# Mutating a minibinder against bleomycin resistance protein

The target is the bleomycin resistance protein from *Ferrovibrio* sp.

Target sequence: MSLLHAIPILPCRNLDRTQDFFAALGFALRGRYPDYLILSRNGQELHFALSETPEYTFDVAANCAGAYLRVADADALHAAWIGQTRLWQQDARIAGSVENKPWGQREFHFLDPDRNLFRIGQAITP

Starting binder sequence: GALERRDADLQRRLREAKAFLKRALAEQKDIKRQLAEGAGLSKKERLDLVSDLPITTQDIGFVREAIPSFKTQIVEVQAAIAQ

Structure prediction before any mutation:
Amino acid sequence: MSLLHAIPILPCRNLDRTQDFFAALGFALRGRYPDYLILSRNGQELHFALSETPEYTFDVAANCAGAYLRVADADALHAAWIGQTRLWQQDARIAGSVENKPWGQREFHFLDPDRNLFRIGQAITP
Amino acid sequence: GALERRDADLQRRLREAKAFLKRALAEQKDIKRQLAEGAGLSKKERLDLVSDLPITTQDIGFVREAIPSFKTQIVEVQAAIAQ
């Protein structure tokens, strides 16, 4: 029996803010519930669970959540995303360049509004 | 020939990976030092350093995985050249 997909489920403090942020990155709304958000791009899903409630405060400085997204063209995504300067404020940021890494990936990273770490990698063909 | 070119490429990639690992370890040590000393860091500066730690941890992990893979491939290519 085979696995099909692995889907990141990430914390967020504000579902509207996360939905708007990822819409600007080309992710479409697939499902929205009072405490849960499902986004997709090219059939690949990201889920977000509301992690700030009256019972507990989400500590963004302690957030270790993230995802590694493998992509066809890291340079094109980086160019499209870094130019949207309004996104990269407060807790969100994007790496200034795309770099070839010794592990065979051409990569950059970004932090979303809750400082979830997204690593974006394109395989370097020999 | 093709085997000698692959050997040279693998040797270059191994050198680059080792150099990257040394730099990544030094960077992570410096981030930890700055966070431990703490004085004079703005809230933003501290949060950025905290966010940089997992980036360096992941980089170190990936390159540590790549290094033995390159070493194994070099042994295999050199054995093939010797035949």
């Amino acid at each position: 029996m085979s696995l099909l997909h692995a889907i990141p489920i990430l914390p967020c403090r504000n579902l509207d803010r996360t939905q708007d942020f990822f819409a600007a990155l080309g992710f479409a709304l697939r499902g929205r519930y009072p405490d849960y958000l499902i986004l997709s791009r090219n059939g690949q899903e990201l889920h977000f669970a509301l992690s700030e409630t009256p019972e507990y405060t989400f500590d963004v400085a302690a957030n270790c959540a993230g995802a590694y997204l493998r992509v066809a063209d890291a340079d094109a995504l980086h160019a499209a995303w870094i130019g949207q300067t309004r996104l990269w404020q407060q807790d969100a940021r994007i790496a200034g360049s795309v770099e070839n890494k010794p592990w065979g990936q051409r990569e950059f990273h970004f932090l979303d509004p809750d400082r979830n770490l997204f690593r974006i990698g394109q395989a370097i063909t020999p | 020939g093709a085997l000698e070119r692959r050997d040279a490429d693998l040797q270059r990639r191994l050198r680059e990976a080792k150099a990257f690992l040394k730099r990544a370890l030094a960077e992570q040590k410096d981030i930890k030092r700055q966070l431990a000393e703490g004085a004079g860091l703005s809230k933003k500066e501290r949060l950025d350093l905290v966010s940089d730690l997992p980036i360096t941890t992941q980089d170190i992990g990936f390159v540590r995985e790549a290094i033995p893979s390159f070493k194994t491939q070099i042994v295999e290519v050199q054995a093939a050249i010797a035949q």

All structures and binding changes here are predictions from a computational model, not measurements.

## Phe62 to Trp

Q: Phe62, on the binder's second helix, rests against the target's Tyr68, Trp103 and Arg119. What does a larger aromatic side chain do here?

A: The modelled interface improves, and this mutant becomes the parent sequence, the base for further mutations. Trp62 meets the same residues, probably covering them more fully. Elsewhere, binder Leu47 reaches target Val60, while binder Pro54 loses touch with target Leu117, and binder Val63 and Ala66 with Trp103.

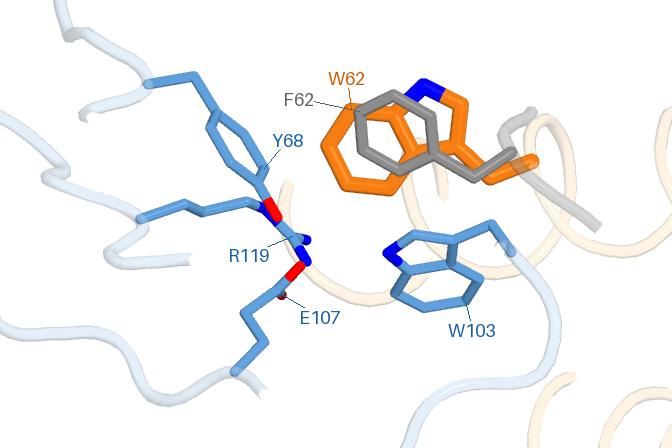
Phe62 to Trp, with the old side chain gray, the new one orange, and target Tyr68, Trp103, Glu107 and Arg119 blue. Dashes in these pictures mark polar contacts in a single prediction; the text goes by what most predictions agree on, which may be fewer bonds.

## Asp52 to Asn

Q: Binder Asp52, also on the second helix, forms a salt bridge with Arg93 in a target loop. How does a neutral amide of similar size fare?

A: It is predicted to impair binding, so the parent sequence stands. Asn52 has no lasting contact with the target. Since the shape hardly changes, the negative charge is probably what engages Arg93.

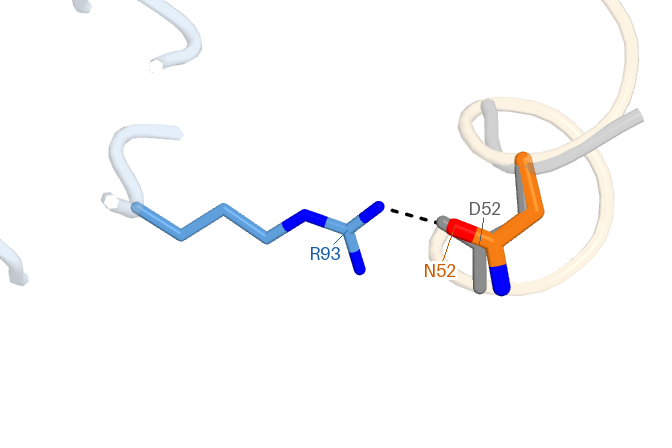
Asp52 to Asn, beside target Arg93.

## Ser51 to Arg

Q: The binder's Ser51 makes a hydrogen bond to target Arg115. What happens when it becomes a long, positive arginine?

A: Predicted affinity is about the same, and the mutation is not kept. Arg51 hydrogen-bonds to the target backbone at Asn63, Ala65 and Arg115 and lies against Cys64 and Leu111. Losses may offset these gains: binder Leu47 gives up its backbone hydrogen bond to Arg115, and binder Ile55 leaves target His109.

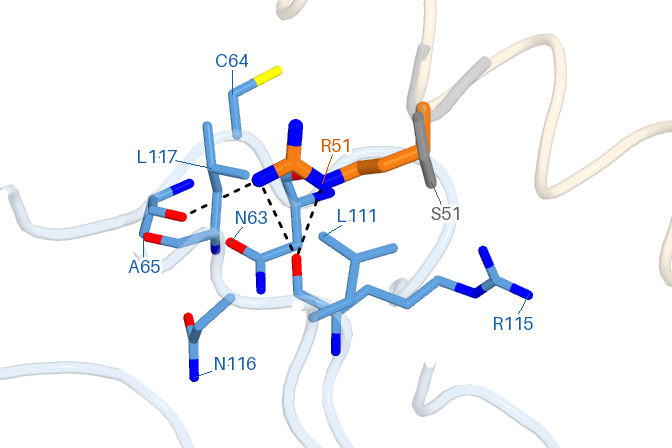
Ser51 to Arg, among target residues including Asn63, Cys64, Ala65, Leu111 and Arg115.

## Asp59 to Ala

Q: Asp59, on the binder's second helix, touches target Trp103 and forms a salt bridge with Arg119, but sits near the target's negative Glu107. What follows from trimming it to alanine?

A: The modelled interface deteriorates sharply, and Asp59 stays. The model cannot place this mutant reliably, so there are no new contacts to read. A methyl group presumably offers little to Trp103 and no polar partner to Arg119.

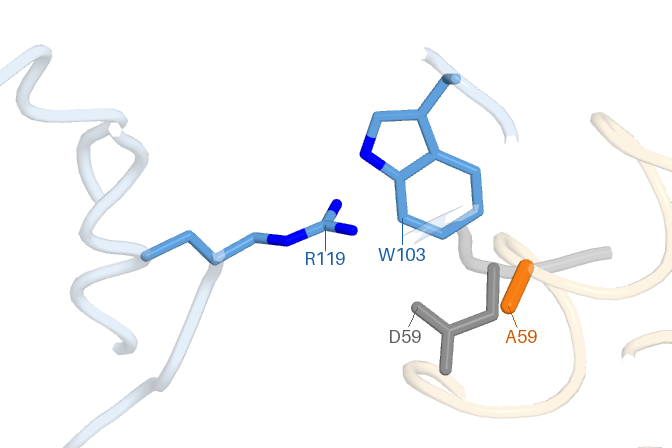
Asp59 to Ala, with target Trp103 and Arg119.

## Asp52 to Gly

Q: Binder Asp52 pairs with target Arg93. What is the effect of removing its side chain altogether?

A: The mutant is disfavored by the calculation and set aside. Gly52 finds no stable partner, binder Asp48 loses its salt bridge to target Arg115, and binder Lys44 now sits near the positive Arg93 instead of Arg115. The missing charge pairs are the likely cause, and glycine's flexibility may also weaken the helix.

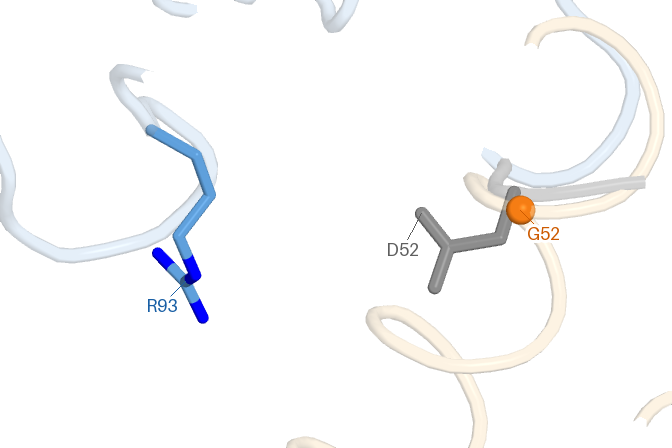
Asp52 to Gly, next to target Arg93.

## Leu47 to Met

Q: On the binder's second helix, Leu47 nestles against target Val60, Ala61 and Arg115, with a backbone hydrogen bond to that arginine. How does another hydrophobic residue, methionine, compare?

A: It is inferior by the score, so leucine remains. Met47 keeps Ala61, Arg115 and the hydrogen bond but misses Val60. Branched leucine seems to fit this patch better than a slimmer, more flexible chain.

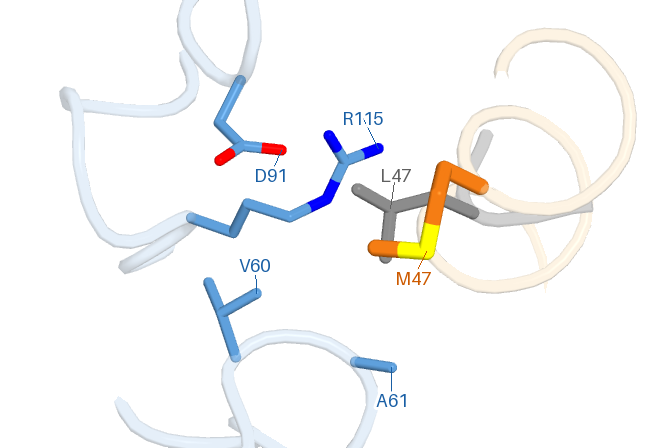
Leu47 to Met, with target Val60, Ala61, Asp91 and Arg115.

## Asp59 to Trp

Q: Binder Asp59 lies against target Trp103, bridges to Arg119 and neighbors Glu107. What does a large aromatic ring do in its place?

A: Predicted affinity is lower, and the parent sequence is unchanged. Trp59 contacts target Lys101 and Trp103, and binder Val63 and Ala66 regain Trp103. However, Arg119 loses both the salt bridge and its backbone hydrogen bond with binder Ile55. The added packing apparently cannot repay those polar links.

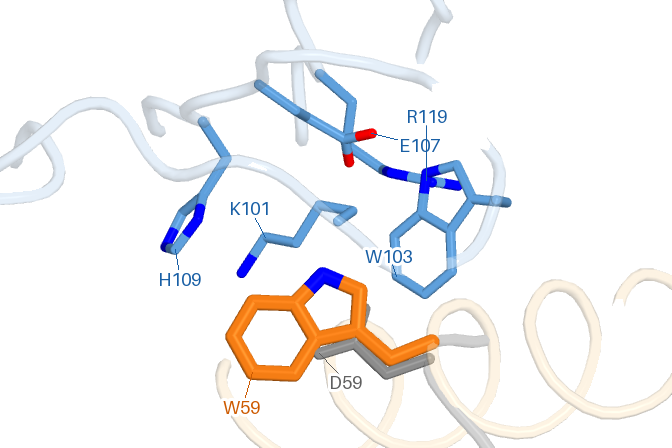
Asp59 to Trp, amid target Lys101, Trp103, Glu107, His109 and Arg119.

## Asp52 to Gln

Q: Glutamine is neutral and reaches farther than aspartate. How does it serve at binder position 52, the salt-bridge partner of target Arg93?

A: The calculation strongly disfavors it, and Asp52 is retained. Gln52 only grazes target His109, the salt bridge is gone, and binder Trp62 loses target Arg119. Binder Lys44 also ends up near the like-charged Arg93. The lost charge again seems central, though the contacts do not clearly explain the larger penalty.

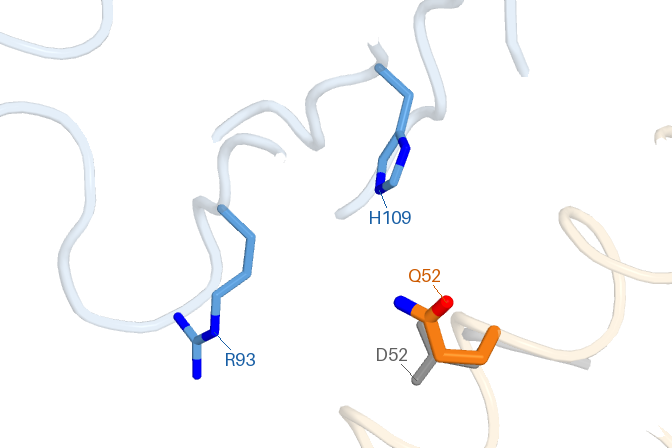
Asp52 to Gln, with target Arg93 and His109.

## Phe20 to Tyr

Q: From the binder's first helix, Phe20 leans on Pro102 and Trp103 in a target loop. What does adding a hydroxyl group do?

A: The mutant is about level by the score and is not carried forward. Tyr20 keeps both contacts and also touches and hydrogen-bonds to target Lys101. That bond may be worth little more than the bonds to water it replaces.

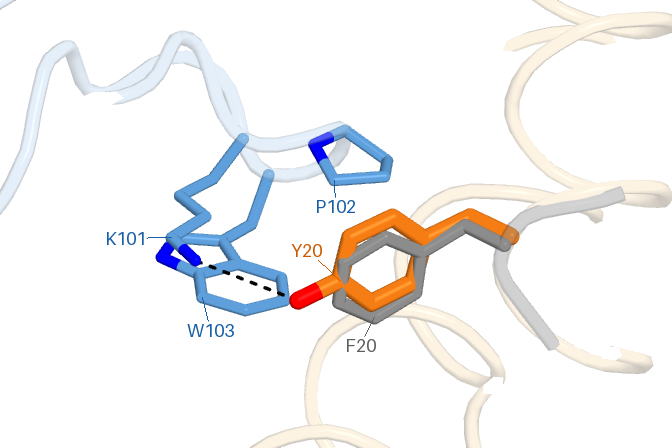
Phe20 to Tyr, beside target Lys101, Pro102 and Trp103.

## Asp48 to Thr

Q: Asp48, on the binder's second helix, forms salt bridges with target Arg93 and Arg115. How does a small, neutral threonine perform?

A: The modelled interface deteriorates, so the mutation is dropped. Thr48 merely brushes Arg93, and neighboring binder Leu47 loses its packing against target Val60 and Arg115. The aspartate probably both attracts the arginines and helps seat this part of the helix.

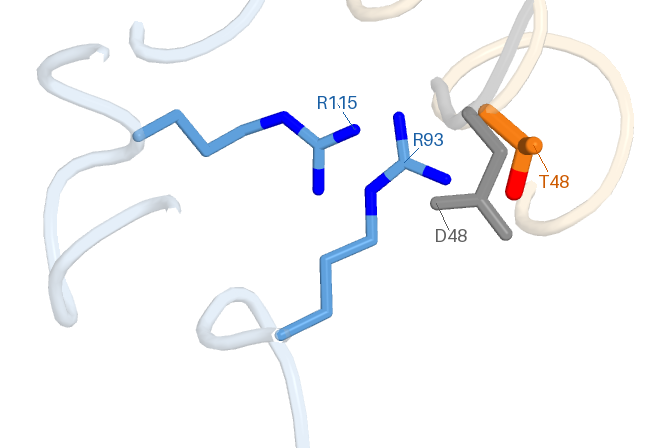
Asp48 to Thr, with target Arg93 and Arg115.

## Leu47 to Gln

Q: Binder Leu47 fits against target Val60, Ala61 and Arg115. What happens with a polar side chain of comparable size?

A: This mutation is predicted to impair binding and is not adopted. Gln47 preserves the backbone hydrogen bond to Arg115 but none of the packing. Together with the methionine mutant, this suggests that the patch rewards both leucine's nonpolar surface and its shape.

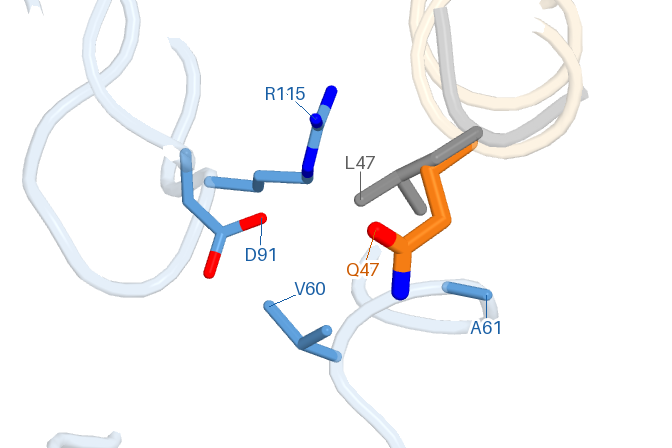
Leu47 to Gln, near target Val60, Ala61, Asp91 and Arg115.

## Asp59 to Lys

Q: Binder Asp59 touches target Trp103 and has both the positive Arg119 and the negative Glu107 close by. What does reversing its charge do?

A: Predicted affinity is far lower, and the parent sequence stands. No dependable bound arrangement emerges for the mutant. Lysine could in principle pair with Glu107, but exchanging attraction to Arg119 for repulsion likely matters more.

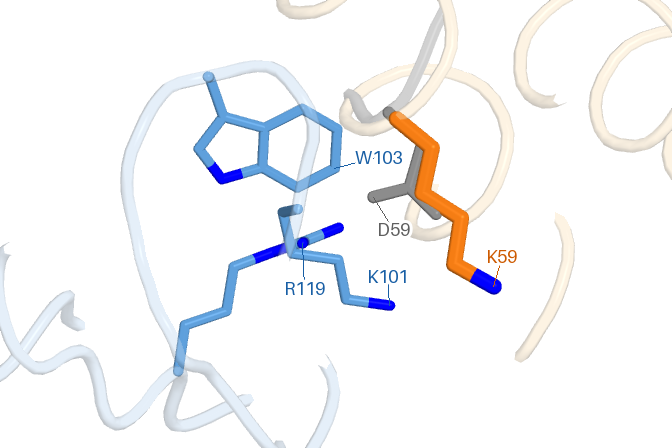
Asp59 to Lys, laid onto the pose of the parent sequence, with target Lys101, Trp103 and Arg119.

## Gln58 to Glu

Q: Gln58, on the binder's second helix, hydrogen-bonds to target Arg119. What results from turning its amide into an acid?

A: The mutant is inferior by the score, and glutamine stays. Glu58 does form a salt bridge with Arg119, and binder Val63 and Ala66 reach target Trp103, but binder Trp62 loses Arg119. The contacts leave the cause uncertain; another acid beside binder Asp59 may concentrate too much negative charge.

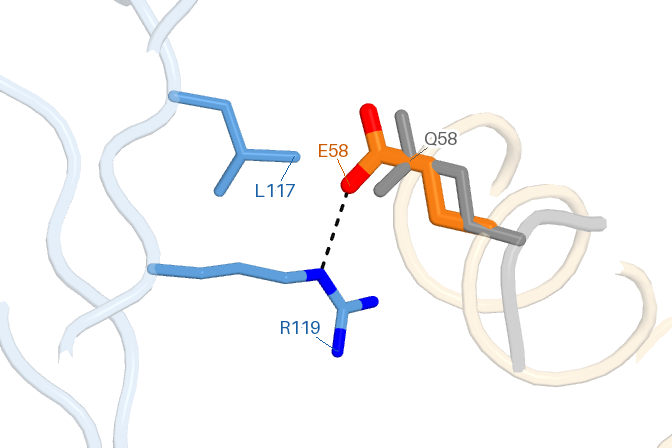
Gln58 to Glu, with target Leu117 and Arg119.

## Pro54 to Leu

Q: Pro54 lies within the binder's second helix and has no persistent target contact in the parent sequence. How does leucine compare?

A: It is predicted to improve binding, and the mutant becomes the new parent sequence. Leu54 settles against target Cys64 and Leu117. Binder Ser51 gains target Leu111, and binder Val63 and Ala66 gain Trp103, although binder Trp62 parts from Arg119. Added hydrophobic contact is a plausible reason, and removing proline may also make the helix more regular.

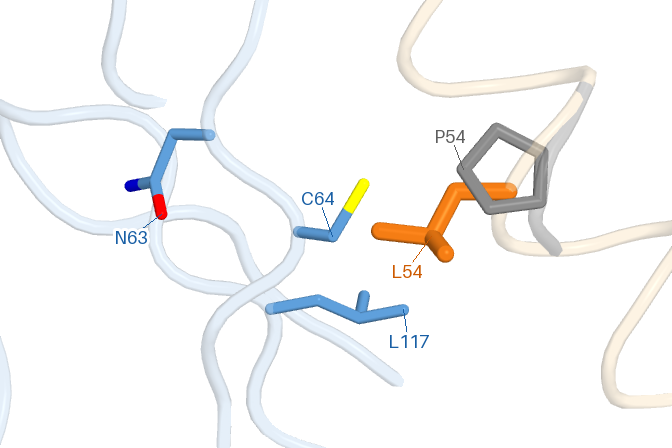
Pro54 to Leu, beside target Asn63, Cys64 and Leu117.

## Asp59 to His

Q: Binder Asp59 still contacts target Trp103 and pairs with Arg119 near Glu107. What does histidine's polar ring do there?

A: The calculation disfavors it, so aspartate is kept. His59 touches Trp103, and binder Trp62 recovers Arg119, but that arginine loses the salt bridge and its backbone hydrogen bond with binder Ile55. As with tryptophan, a ring seems to preserve packing while disrupting the polar links.

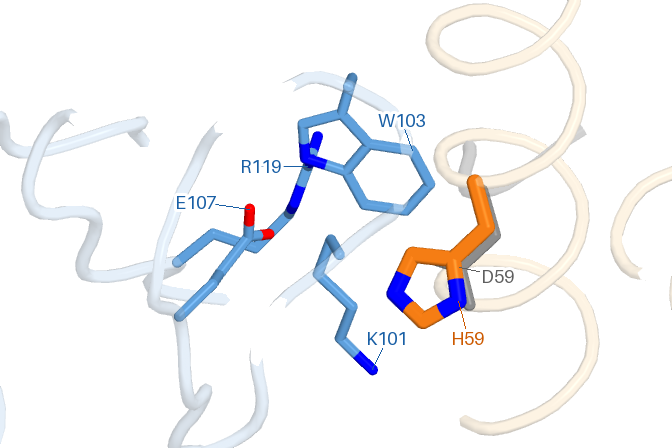
Asp59 to His, among target Lys101, Trp103, Glu107 and Arg119.

## Asp48 to Leu

Q: Binder Asp48 pairs with both Arg93 and Arg115 of the target. What if it becomes hydrophobic?

A: Predicted affinity is lower, and the mutant is set aside. Leu48 lies against Arg93 but can form neither salt bridge. Binder Leu47 also loses its backbone hydrogen bond to Arg115, and binder Ser51 leaves target Leu111. Like the threonine result, this points to a need for negative charge here.

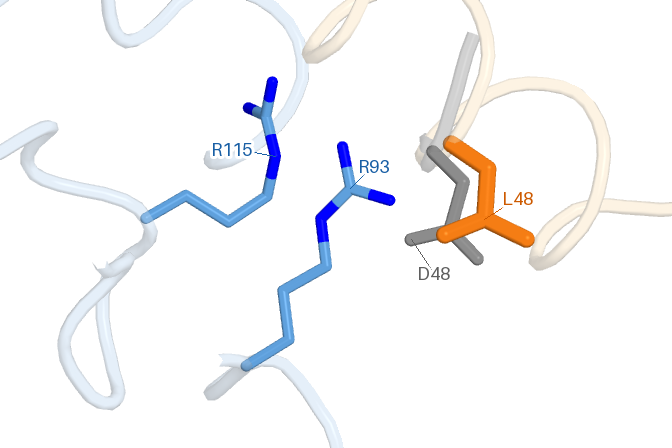
Asp48 to Leu, next to target Arg93 and Arg115.

## Val63 to Leu

Q: Val63, on the binder's second helix, sits against target Pro102 and Trp103. What difference does an extra carbon make?

A: The modelled interface deteriorates, and valine remains. Leu63 touches the same residues, so the contacts do not explain the result. The space beside this loop may simply suit the shorter side chain.

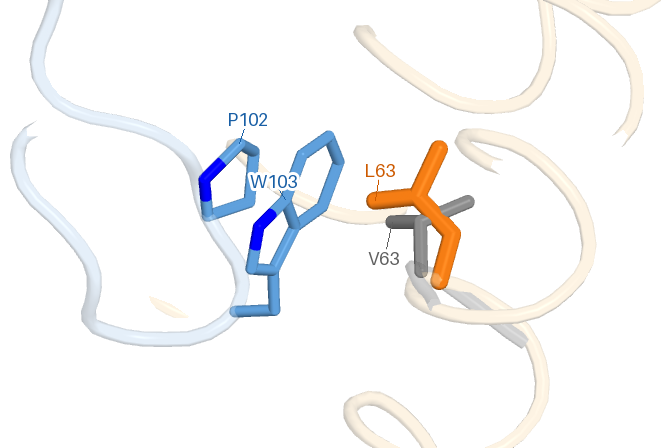
Val63 to Leu, with target Pro102 and Trp103.

## Lys32 to Glu

Q: Lys32, on the binder's first helix, makes no sustained contact with the target. What comes of reversing its charge?

A: The mutant is favored by the calculation and becomes the parent sequence. Glu32 has no regular target partner either, and binder Ala66 loses target Trp103, so the contacts offer no explanation. Long-range attraction to the target's arginines, or an effect within the binder, is possible but speculative.

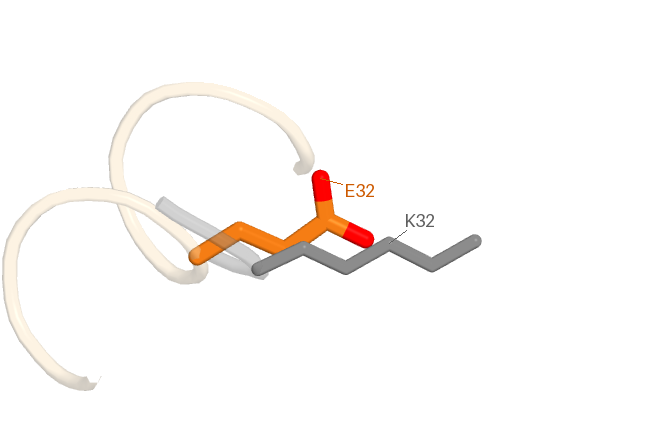
Lys32 to Glu, with no target residue close enough to be drawn.

## Asp59 to Asn

Q: Binder Asp59 rests on target Trp103 and bridges to Arg119, close to Glu107. How does its neutral counterpart, asparagine, fare?

A: Predicted affinity is essentially unchanged, and the parent sequence keeps Asp59. Asn59 holds on to Trp103 and hydrogen-bonds to Arg119, perhaps making up for the lost salt bridge by escaping repulsion from Glu107. Set against alanine, lysine, tryptophan and histidine, this suggests that a compact polar partner for Arg119 matters more than the charge itself.

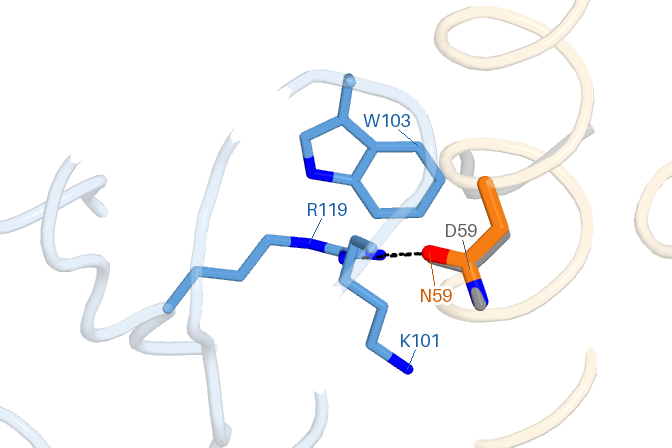
Asp59 to Asn, beside target Lys101, Trp103 and Arg119.

## Phe62 to Trp, Pro54 to Leu and Lys32 to Glu together

The best design carries these three mutations and is far superior to the starting binder by the score.

Final binder sequence: GALERRDADLQRRLREAKAFLKRALAEQKDIERQLAEGAGLSKKERLDLVSDLLITTQDIGWVREAIPSFKTQIVEVQAAIAQ

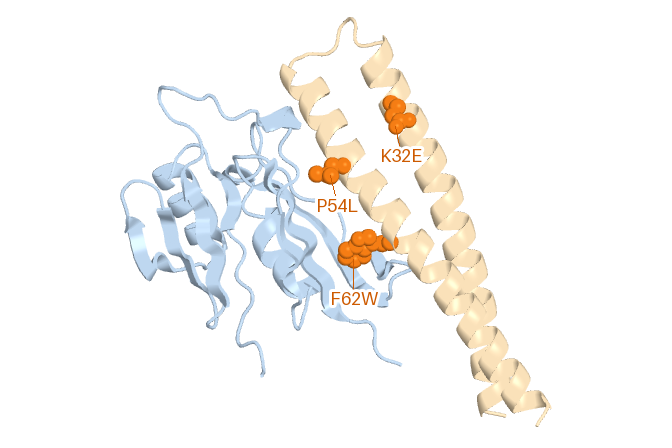
The whole final complex, with the target pale blue, the binder pale orange, and the side chains that differ from the start as orange spheres.

## What this target wants from a binder

The predictions favor an interface carried mainly by the binder's second helix. Aspartates at binder positions 48 and 52 face target Arg93, with Asp48 also engaging Arg115, and every neutral replacement tried is disfavored. Target Arg119 is served by the binder's Gln58, its backbone at Ile55, and a compact hydrogen-bond acceptor at position 59, either Asp or Asn.

Around these polar links, the predictions favor closely fitted nonpolar side chains: binder Leu47 against target Val60 and Ala61, Leu54 against Cys64 and Leu117, Trp62 against Tyr68 and Trp103, and Val63 against Pro102 and Trp103. On the binder's first helix, Phe or Tyr suits position 20, and Glu is preferred to Lys at 32 for reasons that remain unclear.

The calculation argues against tiny, bulky or positive residues at binder position 59, an acid at 58, Met or Gln at 47, and Leu at 63. A new hydrogen bond or salt bridge does not by itself raise predicted affinity, so each should be weighed against what the rest of the interface gives up.